Researcher: The target is a DUF2996 domain-containing protein from Cyanobacteriota.

Target sequence: MSETPETAAKRPVKEKAPALEDLPFAEFVGQHFVPKLGTALQEAGATDAVVELQDLAVQGRWGSYRFAVYFAKPELNAQKAFACGPRDRTLGTLEPFLIDERKITLDLLVFGVVQRLNAQKWLTIN

Starting minibinder: GEEEEKITEEEMLEFFRLGYEKERVAKEAYERLKNSDNPADRLAAAMIYILRQVPPREHEELARFFYRGMKEEPPEVQRRFREIIRILRRQ

A model of the two together, with the target as the first chain:
């Protein structure tokens, strides 16, 4: 048993370890969602992607593009909205995001953003 | 009473209208509210930040989006948020 009070329940190998989604909002989003989303975007071709958390907005940009995910309050299960558009302009239409999901997970959030950007053809160079 | 403490959809729409129309006042309010110990203040600051990212034609939807969250907050959070609206209205 290598676990101590200082060693966090960050061990991914145990199913019964506390889920990342149980972390406080800013910690989950800042330490897990933002970095994993950045990596996913880079792997999808947006190699210069930058993603950050500002208050209730997870926002990103790369090339000539940008997007945001807005949370209605600092809770993972709060209502969410998505918008994207050109980097140098205001964002486009505000769309519901993951509204039919009862359980919000890190993977679902990352996949949801990538899928929305793919549907808009923002992640293809062409 | 409790009814007087609850925010209405119309008040949230007014918050976004004031925050957009009174740009200087809203920016000053953002700086005061963003680091407050009070959760209603931080919510208001976040909304002010976000409304500047979103086109005005989307602000009614944005206000309804935030209203759906705010109406579930404790009465003291809603009361404080309503006080912020009153301050913006006066300035």
């Amino acid at each position: 048993m290598s676990e101590t009070p200082e060693t966090a329940a960050k061990r991914p190998v145990k199913e019964k370890a506390p889920a990342l989604e149980d972390l406080p909002f800013a910690e989950f989003v800042g330490q897990h969602f933002v970095p994993k989303l950045g990596t996913a975007l880079q792997e999808a071709g947006a190699t210069d992607a930058v993603v950050e958390l500002q208050d209730l907005a997870v926002q990103g940009r790369w090339g000539s593009y940008r997007f945001a995910v807005y949370f209605a309050k600092p809770e993972l299960n709060a209502q969410k909205a998505f918008a994207c558009g050109p980097r140098d302009r205001t964002l486009g239409t505000l769309e519901p995001f993951l509204i039919d999901e009862r359980k919000i997970t890190l993977d679902l959030l990352v996949f949801g953003v990538v899928q929305r950007l793919n549907a808009q053809k923002w992640l293809t160079i062409n | 009473g409790e009814e007087e403490e609850k925010i209405t959809e119309e008040e949230m729409l007014e918050f976004f209208r004031l925050g957009y129309e009174k740009e200087r006042v809203a920016k000053e309010a953002y700086e005061r509210l963003k680091n407050s110990d009070n959760p209603a203040d931080r919510l208001a600051a976040a909304m002010i930040y976000i409304l500047r990212q979103v086109p005005p034609r989307e602000h009614e939807e944005l206000a309804r989006f935030f209203y759906r969250g705010m109406k579930e907050e404790p009465p003291e959070v809603q009361r404080r948020f309503r006080e912020i609206i009153r301050i913006l209205r006066r300035q």

Modeller: The structures and binding effects discussed here are a model's predictions, presumably sensible estimates but not measurements.

Researcher: What happens when the starting binder takes A46K/Y49S?

Modeller: It is expected to be a much weaker binder. Both positions are in helix 3. K46 forms a salt bridge with target D55 but gives up alanine's contact with L56. Serine loses Y49's contacts with target Q54 and Q59, including the hydrogen bond to Q59, and binder Y30 loses its hydrogen bonds too. The new charge pair apparently cannot repay these losses. The starting design remains the current lead.

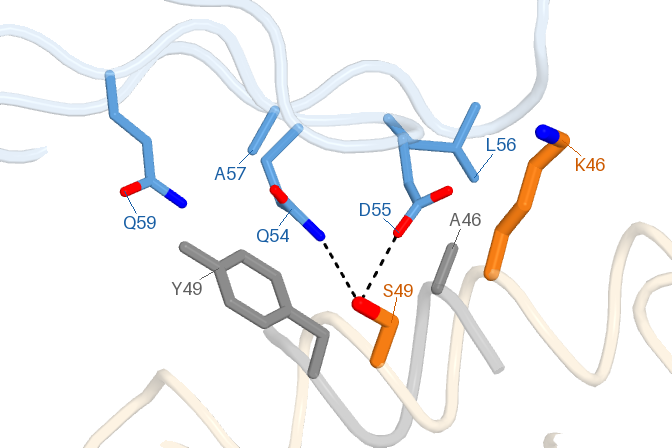
A46K/Y49S near target Q54, D55, L56 and Q59, with old side chains gray, new ones orange and target residues blue. Dashes in these pictures mark polar contacts in a single prediction; only those that persist from model to model count as bonds in the text.

Researcher: And A46V alone?

Modeller: That is far inferior by the score. Alanine rests against target D55 and L56, whereas with valine the binder cannot be placed reliably. There may be room for little more than a methyl group here, and valine branches right beside the backbone.

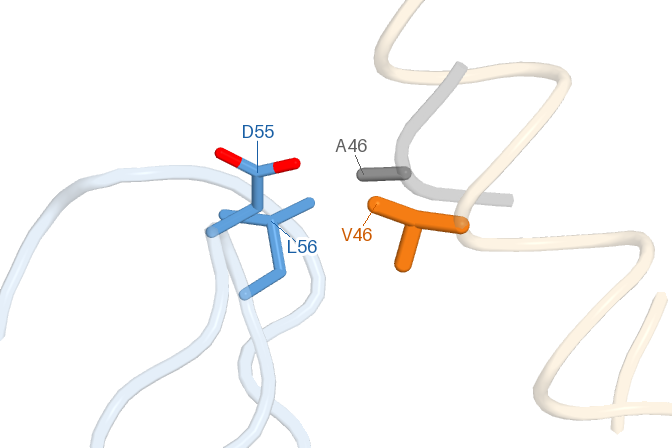
A46V beside target D55 and L56.

Researcher: How does E58L/F65Y in helix 4 fare?

Modeller: A much weaker binder is expected, and its position on the target is uncertain. In the current lead, E58 touches target T93 and hydrogen bonds to the backbone of L94, which leucine's side chain cannot do. F65 lies against target Y70 to A72 and Q79 to A81, where an added hydroxyl might not fit. Either substitution could be responsible.

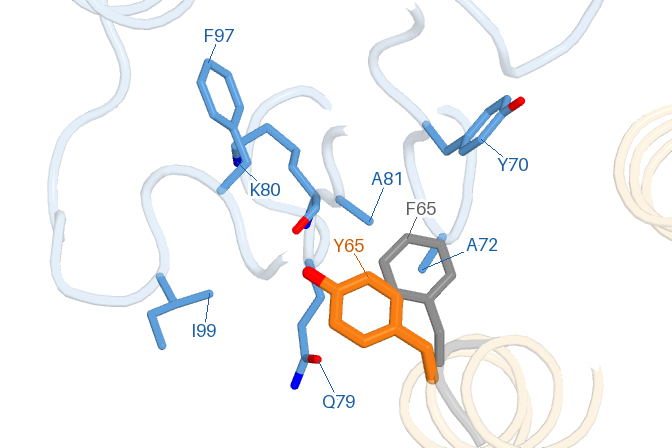
F65Y laid onto the earlier design's pose, near target Y70, A72 and Q79 to A81.

Researcher: What about E58G?

Modeller: By the score, it is far inferior. Glycine keeps neither the contact with target T93 nor the bond to L94. Binder Q53 and P55 also lose their hold on target L91, so removing this side chain seems to loosen the neighbouring stretch. Glycine may destabilize the helix as well.

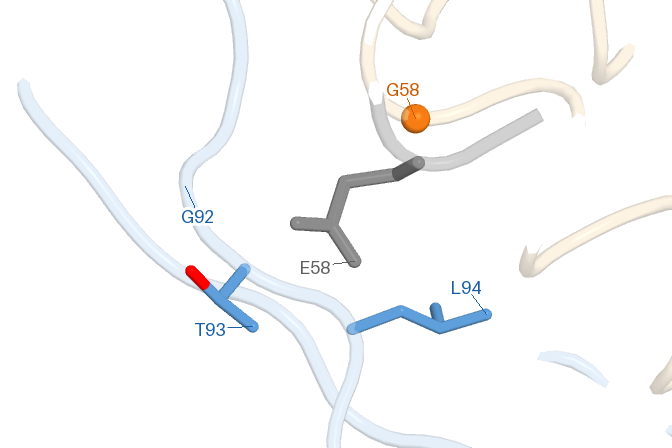
E58G near target G92, T93 and L94.

Researcher: Next is Y49E/Q53T, in helix 3.

Modeller: This design is expected to be a weaker binder. E49 touches and hydrogen bonds to target Q54, but lacks tyrosine's bond to Q59. Q53 bonds to target R66 and, backbone to backbone, to L91, while the shorter threonine only grazes them. Binder Y30 also loses its hydrogen bonds. The polar network looks thinner overall, though the two effects cannot be separated.

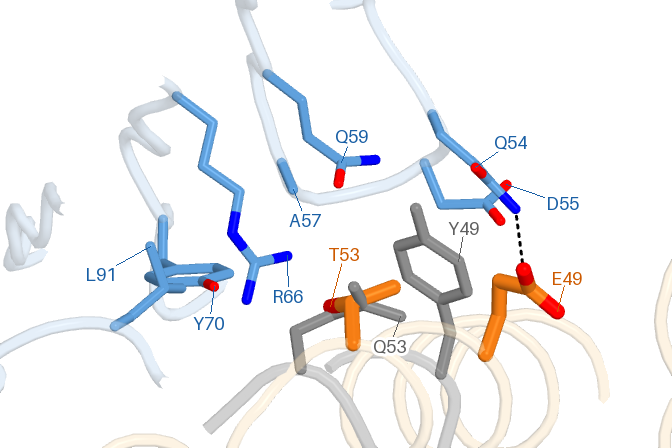
Y49E/Q53T near target Q54, Q59, R66, Y70 and L91.

Researcher: What comes of I50Q/P55G?

Modeller: The pair is inferior by the score. I50, in helix 3, sits against target L56, A57 and Y70, while glutamine keeps only Y70, adding a hydrogen bond to it. In the following loop, glycine replaces proline's contacts with target T90 and L91 with backbone hydrogen bonds. Lost nonpolar contact at position 50 may outweigh those new bonds. The starting design still leads.

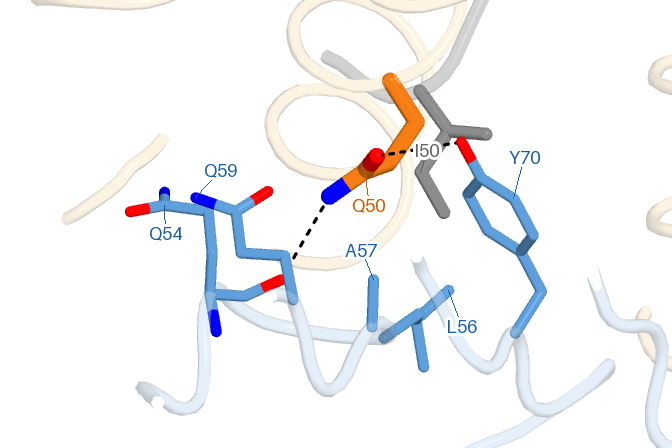
I50Q near target L56, A57 and Y70.

Researcher: And K34R/G69A?

Modeller: This one is expected to be a stronger binder, and it becomes the current lead. In helix 2, K34 has no lasting target contact and arginine just brushes Q54. In helix 4, G69 only skims target K73, whereas alanine settles against A72. Binder Y30 gains contact with target D55, while I50 loses A57. Alanine plausibly fills a small gap and steadies the helix, but neither substitution is tested alone.

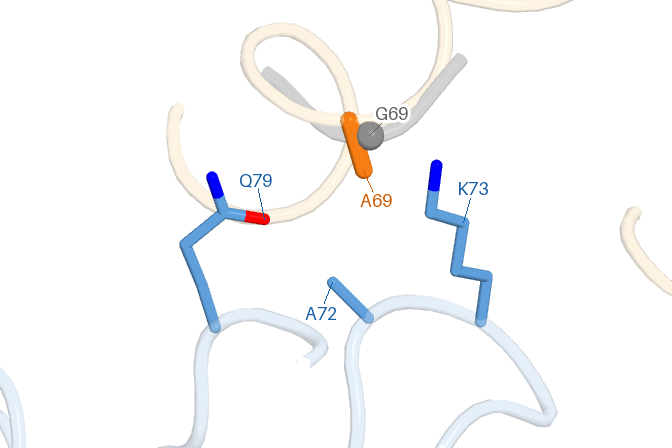
G69A near target A72, K73 and Q79.

Researcher: What does L43Y/I50D do to that lead?

Modeller: It makes it far inferior by the score, with no trustworthy binding arrangement. Binder L43, in helix 3, normally touches target K73, and I50 touches L56 and Y70. Aspartate would put a charge against that largely nonpolar patch, and tyrosine could crowd position 43. Both explanations are tentative.

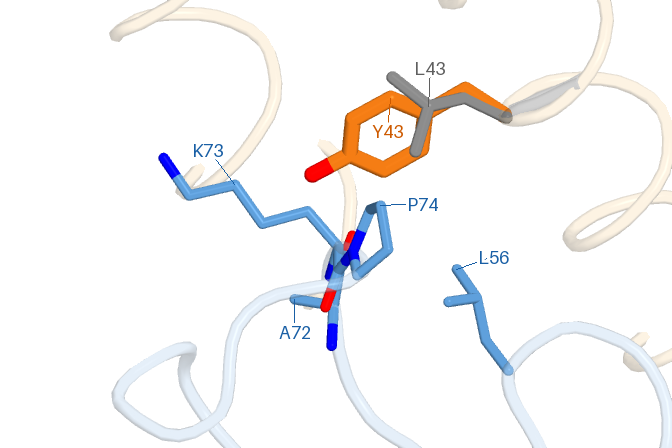
L43Y laid onto the earlier design's pose, near target L56, A72, K73 and P74.

Researcher: How about E5D, near the N terminus?

Modeller: The score is essentially unchanged, and the current lead stays. Neither acid makes a lasting target contact from this loop, so shortening it presumably matters little.

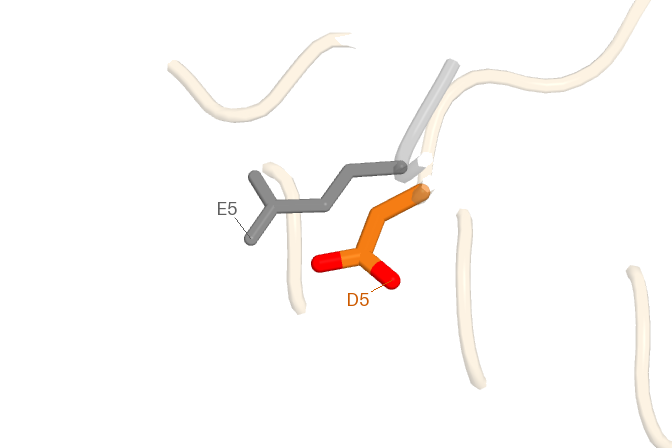
E5D, with no target residue close enough to draw.

Researcher: What is the result of I50L/F65R?

Modeller: It is expected to be a far weaker binder, and the model cannot settle on a complex. Leucine stays nonpolar but presents a different shape to target L56 and Y70. Arginine replaces the ring of F65 with a flexible, positive side chain near target K80. That seems the harsher change, although leucine cannot be cleared.

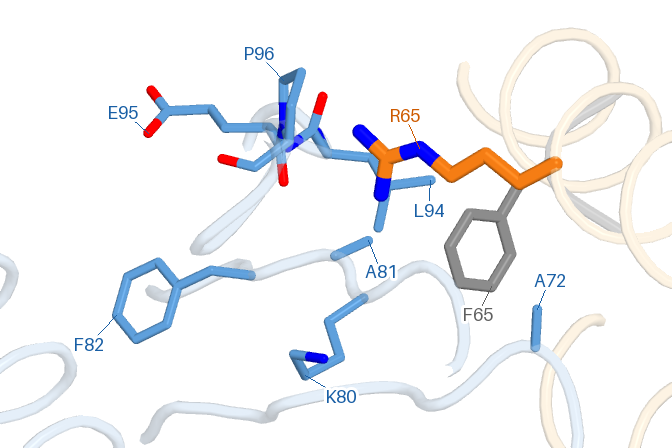
F65R laid onto the earlier design's pose, near target A72, K80, A81 and L94.

Researcher: And E58S/A69Q, both in helix 4?

Modeller: Those give a design inferior by the score. Serine only brushes target G92, losing glutamate's contacts with T93 and L94. Q69 keeps alanine's contact with target A72 and adds K73. The short side chain at 58 would fit the earlier glycine result, but glutamine may share the cost.

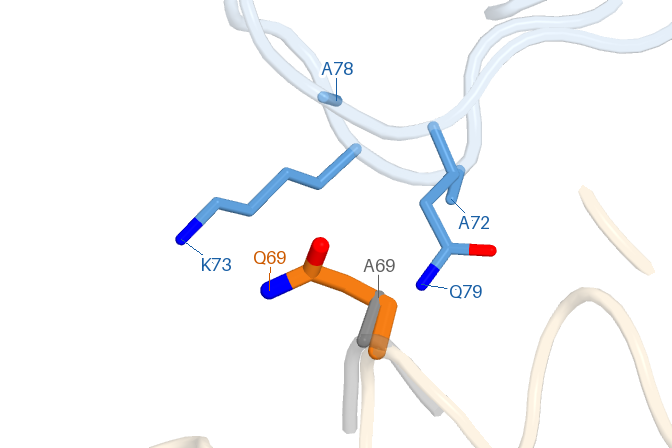
A69Q near target A72, K73 and Q79.

Researcher: What about F66Y in the same helix?

Modeller: A much weaker binder is expected. Tyrosine keeps phenylalanine's contact with target A72 and adds a hydrogen bond to the backbone of F71. However, binder P55 loses target L91, and E58 loses T93 and L94. Accommodating the hydroxyl may shift the binder, so that one local bond costs contacts further away.

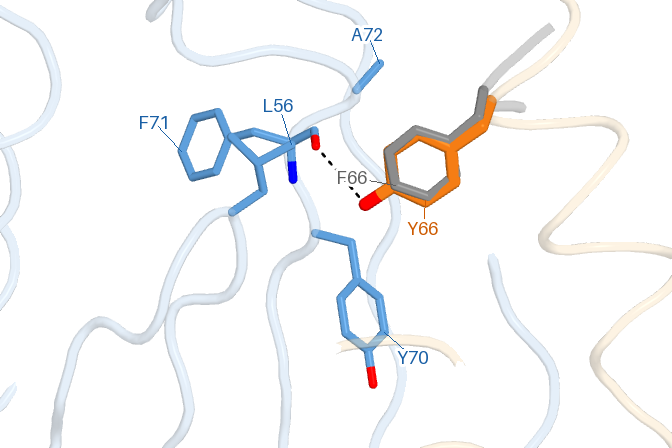
F66Y near target L56, Y70, F71 and A72.

Researcher: How does P55G do by itself?

Modeller: It is superior by the score and becomes the current lead, retaining K34R/G69A. Proline leans on target T90 and L91, whereas glycine forms a backbone-to-backbone hydrogen bond with L91. Binder Q53 gains a backbone bond to target R66, and E58 gains contact with G92. Proline has no backbone NH to donate, so replacing it probably lets the loop pair more closely with the target. This also points to I50Q as the liability in the earlier pair, though the background differs.

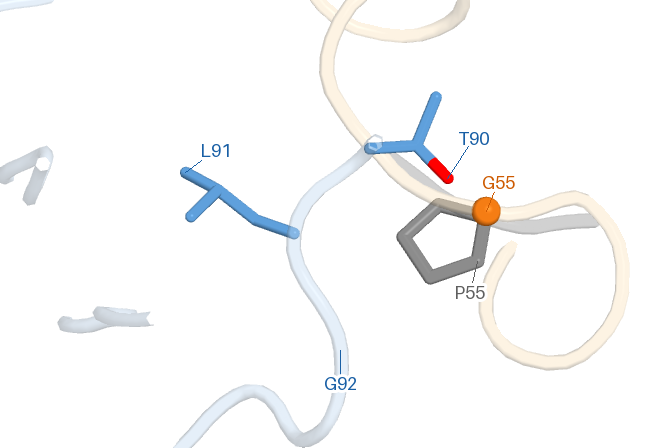
P55G beside target T90, L91 and G92.

Researcher: What happens with R34Y/Q53E?

Modeller: It is expected to bind about as well as the current lead, which stays. Binder position 34 remains at the fringe, with tyrosine just grazing target D55. E53 keeps glutamine's backbone bonds to target R66 and L91 and adds a salt bridge with R66. That bridge brings no evident gain, perhaps because charged groups are already well served by water.

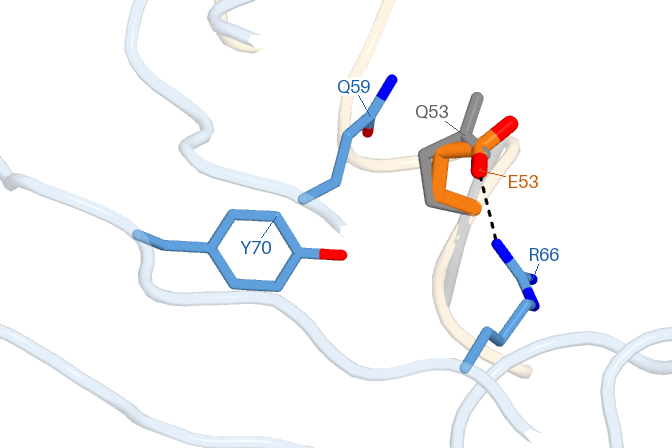
Q53E near target Q59, R66 and Y70.

Researcher: And I50K?

Modeller: By the score it is far inferior, and no dependable placement emerges. Isoleucine's nonpolar contact with target L56 and Y70 gives way to a long, charged side chain. As a single substitution, this is the clearest sign that the patch resists charge.

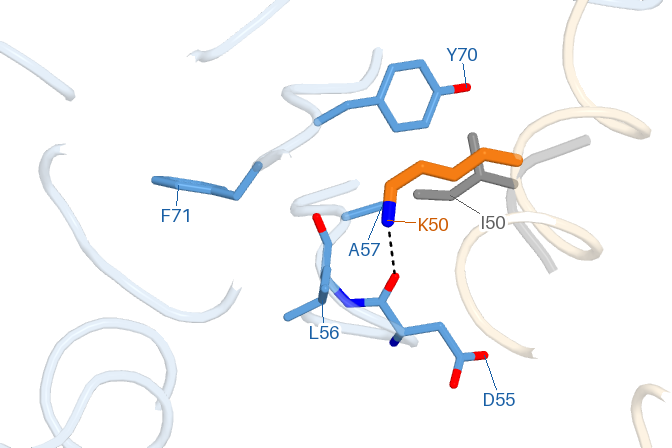
I50K near target L56, A57 and Y70.

Researcher: How does Y30K/F65R turn out?

Modeller: It is expected to be a much weaker binder, again with an unresolved binding position. Lysine removes the helix 2 tyrosine that hydrogen bonds to target Q54 and D55, while arginine removes the broadly contacting ring of F65. Both designs containing F65R fare badly, but each carries a second interface substitution.

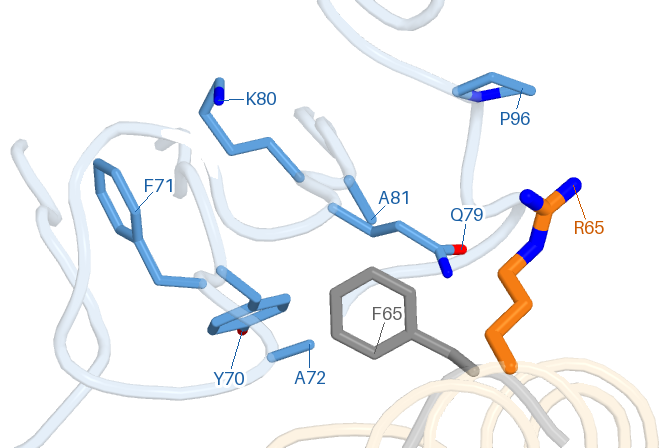
F65R laid onto the earlier design's pose, near target Y70 to A72 and Q79 to A81.

Researcher: What about R52Y/G55H?

Modeller: That is level with the current lead by the score and is not carried forward. At binder position 52, arginine and tyrosine both only skim target T90. Histidine preserves glycine's backbone bond with target L91. This suggests that position 55 needs an available backbone NH more than it needs glycine's small size.

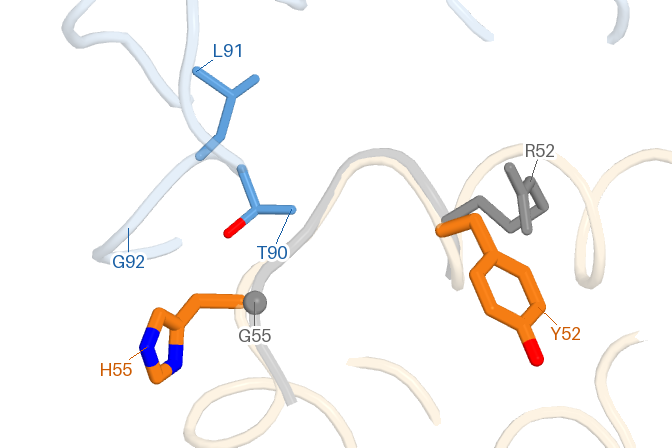
R52Y/G55H near target T90, L91 and G92.

Researcher: And E58L/E61D?

Modeller: Expected binding is about the same, so the lead stays. Leucine touches target G92 and T93 just as glutamate does, and either acid at binder position 61 merely brushes L94. In this background, position 58 seems to need reach more than charge. That casts suspicion on F65Y in the earlier pairing with E58L, although that design still had P55.

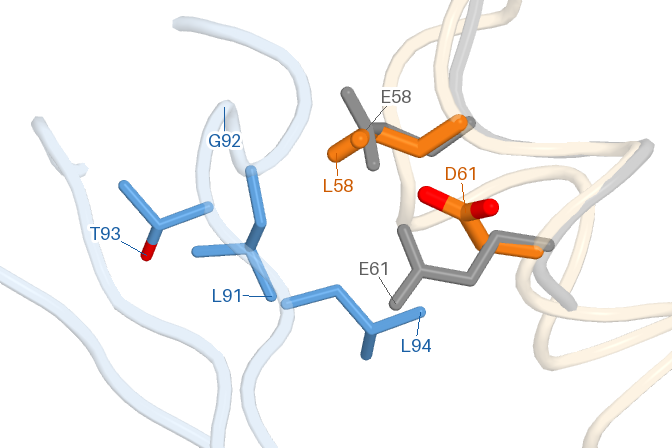
E58L/E61D near target G92, T93 and L94.

Researcher: What does V54L/E58G give?

Modeller: It is inferior by the score. In the binder's loop, leucine keeps valine's contacts with target Y70 and L94 and adds L91. G58 loses target T93 and only grazes G92, while binder Q53 loses its backbone bond to R66. Glycine is the likelier cause, given its earlier result alone, and the effect of V54L remains unknown.

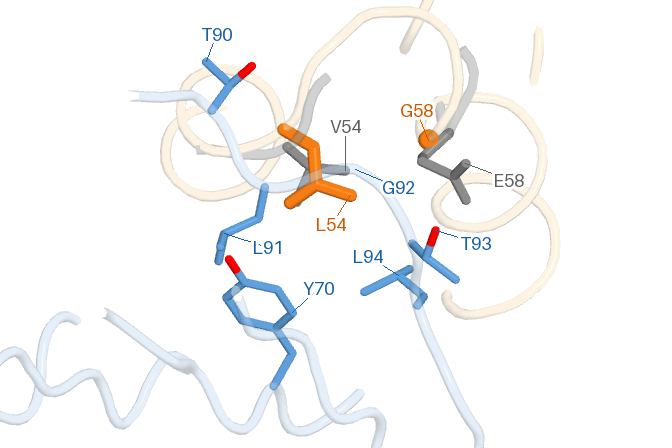
V54L/E58G near target Y70, L91, G92, T93 and L94.

Researcher: Which design comes out best overall?

Modeller: The one carrying K34R/G69A/P55G. It is expected to be a much stronger binder than the starting design, and its interface is predicted with confidence.

Final sequence: GEEEEKITEEEMLEFFRLGYEKERVAKEAYERLRNSDNPADRLAAAMIYILRQVGPREHEELARFFYRAMKEEPPEVQRRFREIIRILRRQ

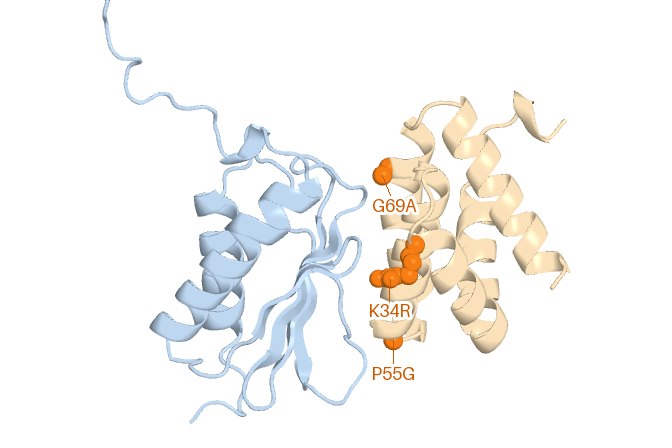
The whole final complex, with the target pale blue, the binder pale orange and side chains that differ from the start as orange spheres.

Researcher: So what does this target want from a binder?

Modeller: The predictions favor a close, mostly nonpolar fit on its strands. That means a small A46 against target D55 and L56, I50 against L56 and Y70, and F65 across Y70 to A72 and Q79 to A81, though F65 is never changed alone. Binder F66 and A69 both meet target A72, with alanine's benefit seen only alongside K34R.

Around that core, they favor keeping binder Y30 and Y49 for hydrogen bonds to target Q54, D55 and Q59, and glutamine or glutamate at 53 near R66. Along the target's T90 to L94 loop, binder position 55 does best with a backbone free to bond to L91, as with glycine or histidine. Position 58 suits a side chain long enough to reach T93, such as glutamate or leucine.

They disfavor extra bulk at binder position 46, charge or polarity at 50, proline at 55, very short side chains at 58, tyrosine at 66 and probably replacing F65. An added hydrogen bond or salt bridge does not appear worth disturbing the surrounding fit.